# Designing a nanobody against PqqD

The target is coenzyme PQQ synthesis protein D (PqqD) from Micromonosporaceae.

Target sequence: MSEQQTTHRVDRARVVWRQTGQEIVVLDTVGAVYYGLDRSGALLWELLVTGTPESELVARLVRDAPVDPAQARKDVHTFLTELRRHGLLEPV

Starting nanobody, numbered sequentially along the chain: EVQLQASGGGFVQPGGSLRLSCAASGYPISDLNVGWFRQAPGKEREFVSAITNLGIIITYYADSVKGRFTISRDNSKNTVYLQMNSLRAEDTATYYCAPFLDSDYVTDPSYYLYWGQGTQVTVSS

The predicted pose of the binder on its target:
Amino acid sequence: MSEQQTTHRVDRARVVWRQTGQEIVVLDTVGAVYYGLDRSGALLWELLVTGTPESELVARLVRDAPVDPAQARKDVHTFLTELRRHGLLEPV
Amino acid sequence: EVQLQASGGGFVQPGGSLRLSCAASGYPISDLNVGWFRQAPGKEREFVSAITNLGIIITYYADSVKGRFTISRDNSKNTVYLQMNSLRAEDTATYYCAPFLDSDYVTDPSYYLYWGQGTQVTVSS
Repeated sequence: MSEQQTTHRVDRARVVWRQTGQEIVVLDTVGAVYYGLDRSGALLWELLVTGTPESELVARLVRDAPVDPAQARKDVHTFLTELRRHGLLEPV
Repeated sequence: EVQLQASGGGFVQPGGSLRLSCAASGYPISDLNVGWFRQAPGKEREFVSAITNLGIIITYYADSVKGRFTISRDNSKNTVYLQMNSLRAEDTATYYCAPFLDSDYVTDPSYYLYWGQGTQVTVSS
């Protein structure tokens, strides 16, 4: 089967966001909940806006945060899972 | 058993600020997802805000408190805080904090593990 990874992308039809310092505030225009993303989440969100495979999110976190690769993989997976659970990413 | 204690309520004028505390005992707050709900007399318990225990922290806010309330965690004090600014009469309620397991149901009080005593916030002229 293909070695290519799924591209994950913010659902621009559903959400609006604003950077505030090193953090991001996300409004789900369908739901009634605001989200705050910490510095690490904001870094990953930047890549998700244009679309990115999970491996690039892991690489970015390892590069720019004090986290080892195994923990970075776990943190990214959990983060994507949470965003997808809330409908903030385009369907795959 | 984990015990979460809400405190810091009081009387305040409209436009004022309060900071509520949710202190954990018997367990590290860093390992808990914590949410705040409020309940006014004769009304159902309403979601306010929540914070996850994930490596990448996600915070949640009800639309009714957007831009006015901020949730945070201080692991050294084993406490979650709710900073409430620009308070309004409709924010008057008893505020409760509780742990939750599943963020799919962050706004649903039936998915919270248990409820302790709340702290009263009263906003009036």

None of these binders was made or assayed, so every structure and effect on binding is a prediction.

## CDR2 and CDR3 along the target's helices

What happens when the nanobody's CDR2 takes G55->S + I56->V?

Predicted affinity falls. G55 hardly reaches the target, whereas serine hydrogen-bonds to the target's D75. Valine keeps the isoleucine's contacts with target residues S40 and F79, trading D75 for G41, L44 and L61. Elsewhere, the binder's L54 leaves the target's E82, and its Y60 switches hydrogen-bond partner from H86 to E82. These mixed changes do not clearly explain the decline.

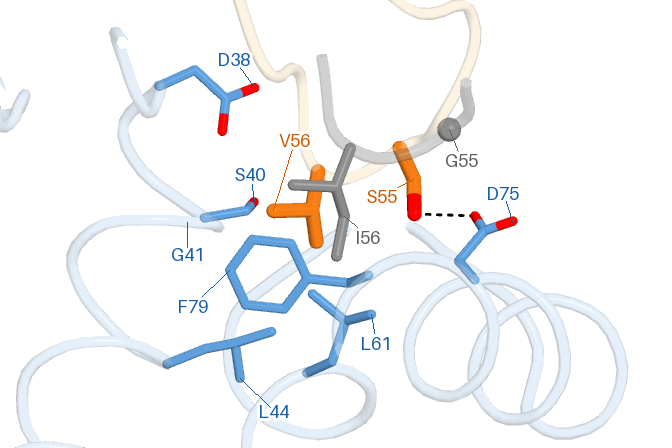
I56->V and G55->S near the target's D75 and F79, with old side chains gray, new ones orange and target residues blue. The close-ups each come from a single predicted structure, whose polar contacts are dashed; the text follows the consensus of the predictions, so the two can differ.

How does I56->L + S103->A, in CDR2 and CDR3 respectively, compare with the parent sequence?

It is heavily disfavored by the calculation, which cannot place it reliably. In the parent, I56 rests against the target's S40, D75 and F79, and S103 hydrogen-bonds to its E82. Leucine branches differently and alanine lacks the hydroxyl; either could matter.

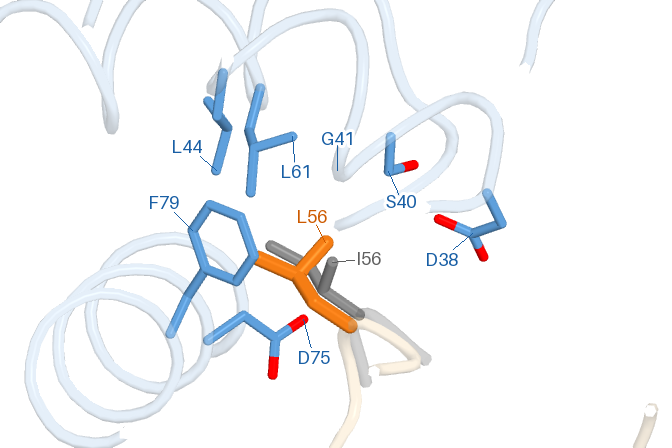
I56->L beside the target's S40, D75 and F79.

What does L54->I in CDR2 + D104->T in CDR3 do?

Predicted affinity is essentially unchanged, and the starting design remains the parent sequence. Isoleucine covers the target's T78 and E82 as leucine does. Threonine stays against the target's R85 and adds a hydrogen bond, but removes a negative charge beside that arginine, so the effects may cancel.

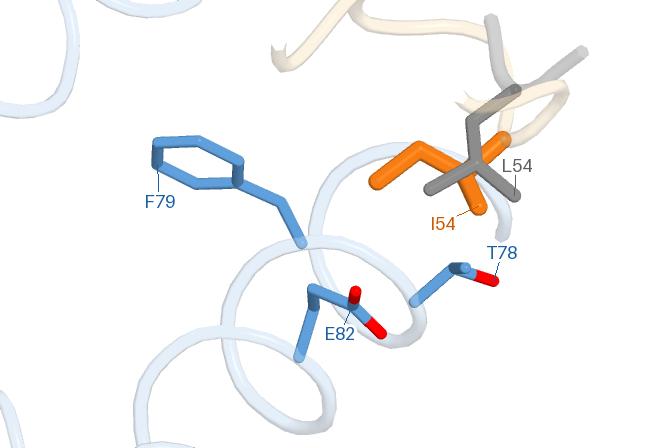
L54->I beside the target's T78, F79 and E82.

How do the adjacent CDR2 substitutions I56->F + I57->N fare?

They come out far behind in the prediction, with no dependable binding geometry. The parent's I57 lies against the target's D38 and hydrogen-bonds to it through the backbone. Asparagine favors an extended strand less than isoleucine does and might unsettle that pairing, but this trial cannot separate its effect from that of the ring at 56.

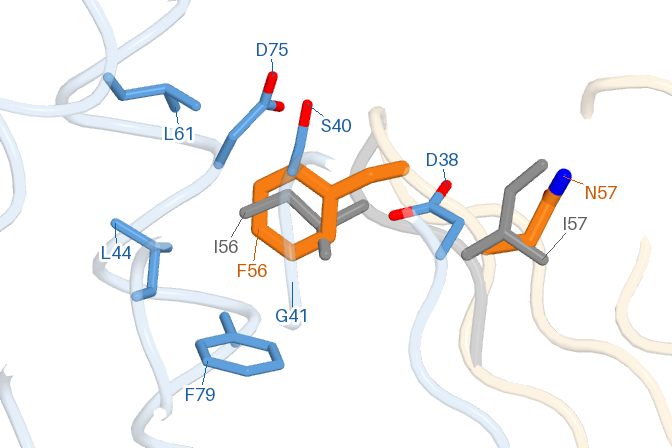
I56->F and I57->N near the target's D38, L44 and F79.

What follows from S103->N + D104->K in CDR3?

The modelled interaction gets weaker. Asparagine loses the serine's hydrogen bond to the target's E82, and lysine only grazes the target's R85, where aspartate sat snugly. Repulsion between two positive side chains is a plausible contributor.

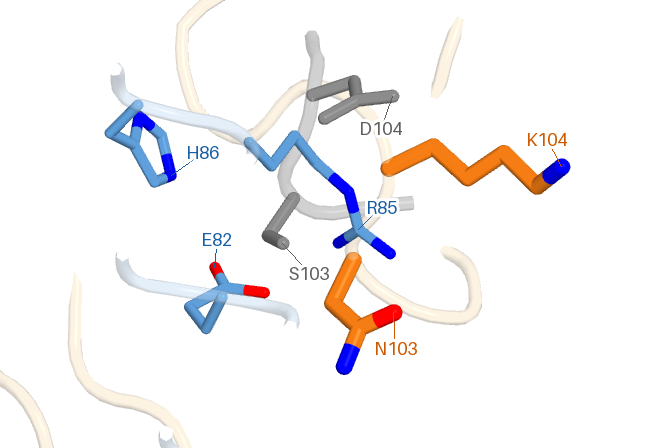
S103->N and D104->K facing the target's E82, R85 and H86.

## CDR2 at the strand edge and around D75

Where does L54->N + I58->F, both in CDR2, leave the design?

Predicted affinity is much lower. Asparagine retains the target's T78 but loses E82, replacing a hydrophobic cover with a polar group. Phenylalanine keeps the isoleucine's target partners, L37, F79 and E82, and reaches L83 too. The target's V33 now meets the binder's F47 instead of Y60, suggesting that the ring may shift the fit, though neither substitution is tested alone.

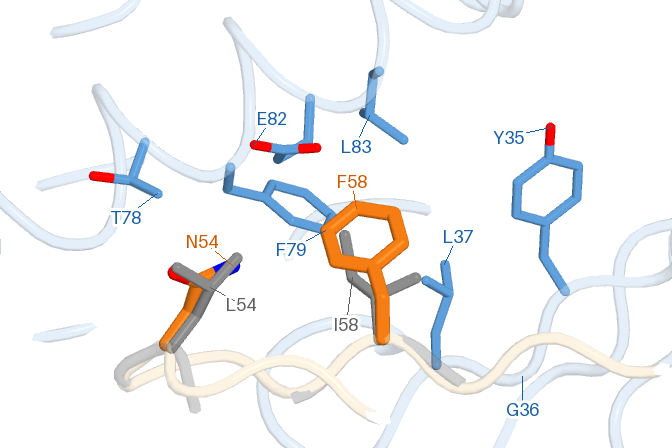
I58->F and L54->N near the target's L37, T78, F79 and E82.

What is the effect of G55->S in CDR2 + D104->P in CDR3?

Predicted affinity rises, and this variant becomes the parent sequence. Serine again supplies the hydrogen bond to the target's D75 that glycine lacks. Proline lies against the target's R85, as aspartate does, and may stiffen CDR3. The binder's I58 gives up its contact with E82. Since the same serine appears in the weaker first trial, its bond alone does not guarantee a gain.

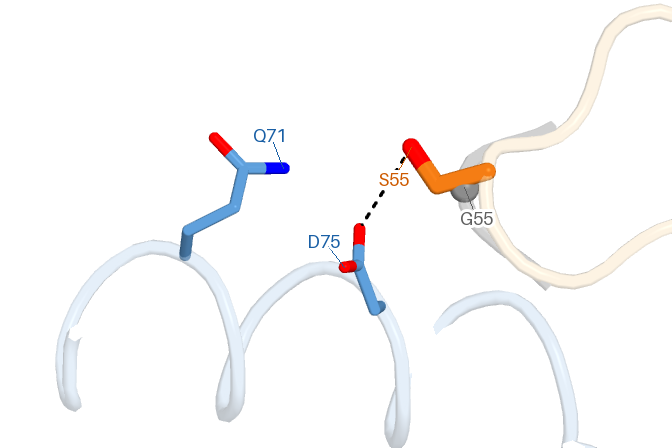
G55->S beside the target's Q71 and D75.

How does the new parent respond to I56->N in CDR2 + S103->R in CDR3?

The modelled interaction gets far weaker, and its geometry is uncertain. Asparagine puts a polar amide where isoleucine meets the target's F79. Arginine replaces a small hydroxyl near the target's E82 with a long cation that could also encounter R85. Both are plausible liabilities.

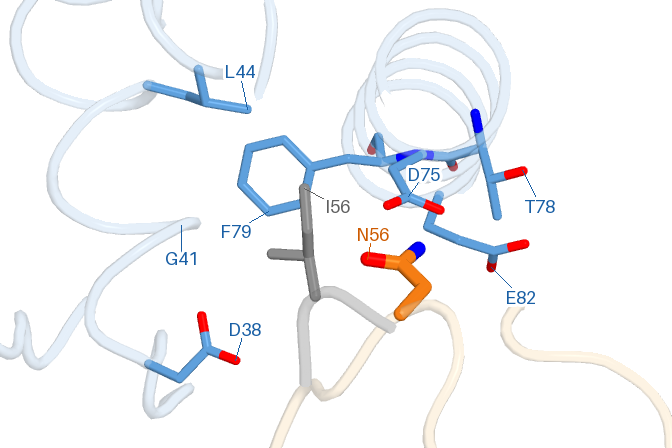
I56->N, overlaid on the parent's pose, near the target's L44, D75 and F79.

What comes of S55->G + I58->L in CDR2?

This pair is disfavored by the calculation. Glycine gives up the hydrogen bond to the target's D75, and leucine holds on to the target's F79 but loses L37. Next door, the binder's I57 loses its backbone pairing and packing with D38. Isoleucine's branch close to the backbone may help keep this strand aligned.

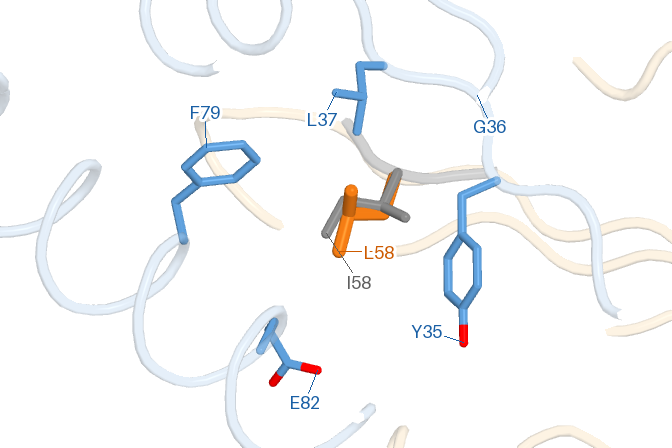
I58->L beside the target's L37 and F79.

And S55->G + I57->G + I58->L in CDR2, together with S103->T in CDR3?

Predicted affinity is lower here too. The bond to the target's D75 disappears, and leucine makes only glancing contacts, no longer resting on L37 or F79. G57 keeps the backbone bonds to the target's D38 but has no side chain to lay against it. T103 merely brushes R85, without the serine's bond to E82. With so many losses, no single cause stands out.

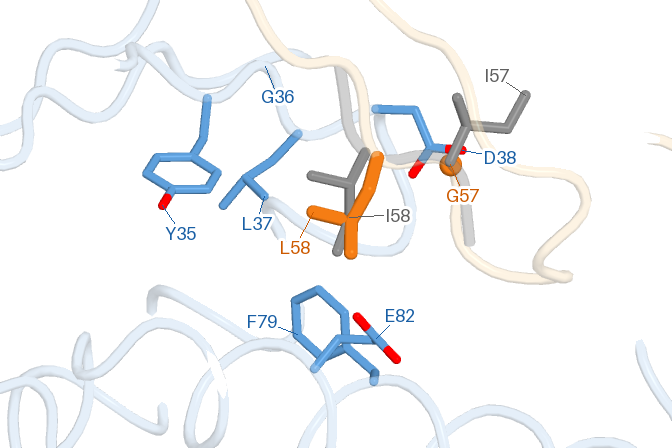
I58->L and I57->G near the target's L37, D38 and F79.

## The hydrophobic pocket and the acidic residues around it

What does the calculation make of T52->K + I56->F in CDR2?

The modelled interaction gets stronger, and both substitutions are carried forward. T52 has no lasting target contact, whereas lysine forms a salt bridge with the target's E82. Phenylalanine fills a largely hydrophobic pocket lined by the target's S40, G41, L44, L61 and F79. The binder's S55 also gains contact with V67 and a backbone bond to D75, while its D102 loses a salt bridge to R85.

Both substitutions may contribute. The ring is evidently acceptable here, so the earlier setback with I56->F + I57->N more likely reflects the asparagine or the different parent.

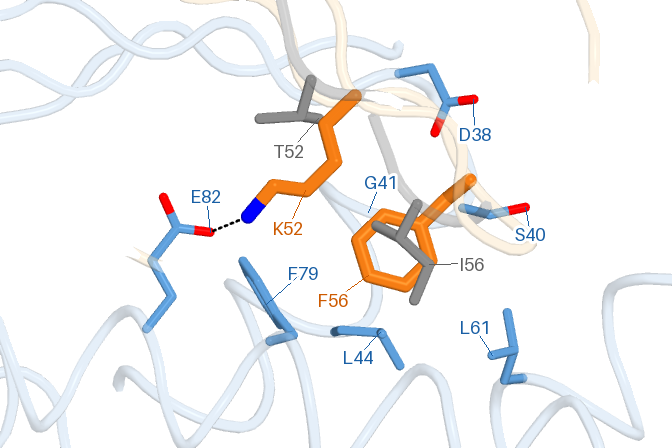
I56->F and T52->K with the target's L44, L61, F79 and E82.

How does L54->W + S55->G + T59->I in CDR2, with D102->N in CDR3, perform?

Predicted affinity falls steeply, and no trustworthy complex emerges. Tryptophan adds bulk where leucine meets the target's D75 and T78, and glycine removes a serine that touches its L61, V67 and D75. T59 pairs with the target's G36 through the backbone, which isoleucine could in principle still do. D102 scarcely reaches the target, so the CDR2 changes are likelier causes.

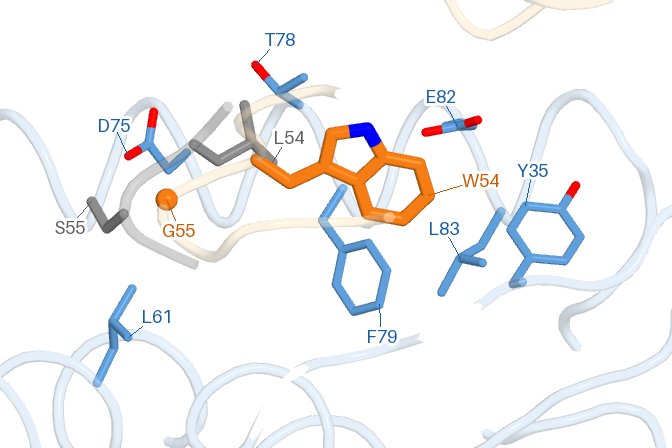
L54->W and S55->G, overlaid on the parent's pose, near the target's L61, D75 and T78.

What about I57->V in CDR2, with L101->K + S103->T + S110->A in CDR3?

This set comes out ahead in the prediction and becomes the parent sequence. Valine, branched like isoleucine, preserves the backbone bonds and packing with the target's D38. None of the three CDR3 positions contacts the target consistently, before or after. The contacts therefore do not explain the gain.

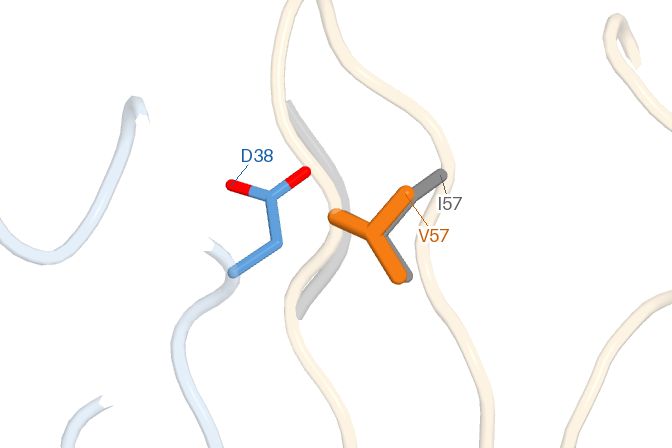
I57->V beside the target's D38.

## CDR2 between strand and helix

What results from L54->W + T59->S in CDR2?

The modelled interaction weakens. Tryptophan keeps the leucine's contacts with the target's D75 and T78 and adds F79, but more contact need not mean a better fit. Serine maintains backbone pairing with the target's G36 yet loses the threonine's side-chain hydrogen bond to it. Either the extra bulk or the lost bond could be responsible.

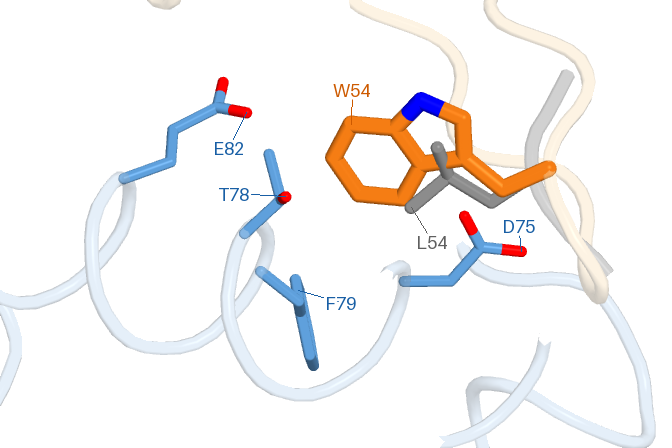
L54->W against the target's D75, T78 and F79.

How is S55->I + V57->L + I58->K in CDR2, with Y105->S in CDR3, judged?

It is strongly disfavored by the calculation, which finds no convincing placement. Isoleucine lacks the hydroxyl that bonds to the target's D75, leucine alters the branching beside D38, and lysine brings charge to the hydrophobic L37 and F79. Serine also removes a tyrosine that rests on and hydrogen-bonds to the target's R85. Any of these could contribute.

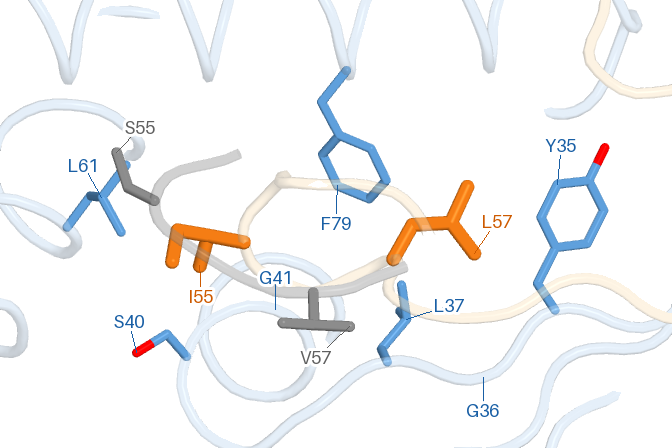
S55->I and V57->L, overlaid on the parent's pose, near the target's L37, S40 and L61.

What happens with K52->R + V57->H in CDR2?

Predicted affinity is far lower. Arginine retains the salt bridge to the target's E82, while histidine keeps all of valine's interactions with D38 and adds a hydrogen bond. The contacts offer no explanation, though larger polar side chains may carry costs in strain or lost hydration.

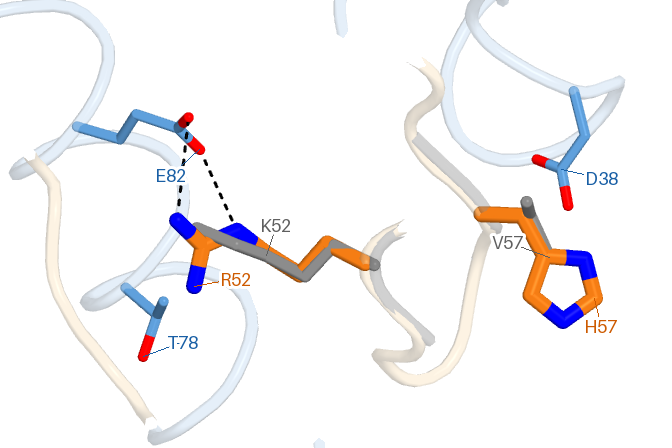
V57->H and K52->R with the target's D38, T78 and E82.

## What PqqD wants from a binder

The best design carries T52->K + G55->S + I56->F + I57->V + L101->K + S103->T + D104->P + S110->A. Its predicted affinity is far higher than the starting nanobody's, and its interface is modelled with confidence.

Its sequence: EVQLQASGGGFVQPGGSLRLSCAASGYPISDLNVGWFRQAPGKEREFVSAIKNLSFVITYYADSVKGRFTISRDNSKNTVYLQMNSLRAEDTATYYCAPFKDTPYVTDPAYYLYWGQGTQVTVSS

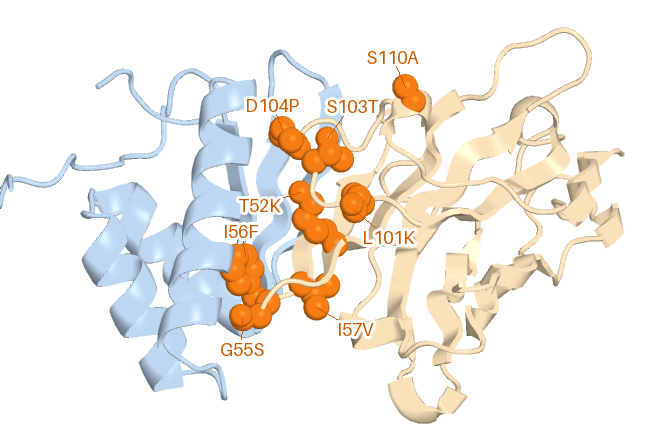
The whole final complex, with the target pale blue, the binder pale orange and side chains that differ from the start as orange spheres.

The predictions favor a binder that pairs with the target's exposed strand edge. Binder residues V57, T59 and Y61 make backbone bonds to the target's D38, G36 and Y34, while the framework's Y60 lies on V33 and Y35. Side chains branched near the backbone suit this stretch: valine or isoleucine at 57, isoleucine at 58 against the target's L37 and F79, and threonine at 59.

Along the helices, the calculations favor phenylalanine at 56 in the pocket by the target's L44, L61 and F79, serine at 55 bonding to D75, lysine at 52 pairing with E82, and a medium aliphatic residue at 54 over T78. In CDR3, P104 and Y105 cover the target's R85.

Every substitution comes with others, so the cautions are inferences. The predictions argue against asparagine at 56, asparagine or histidine at 57, replacing I58, tryptophan at 54 and lysine at 104 beside the target's R85. An added contact or hydrogen bond does not by itself raise predicted affinity.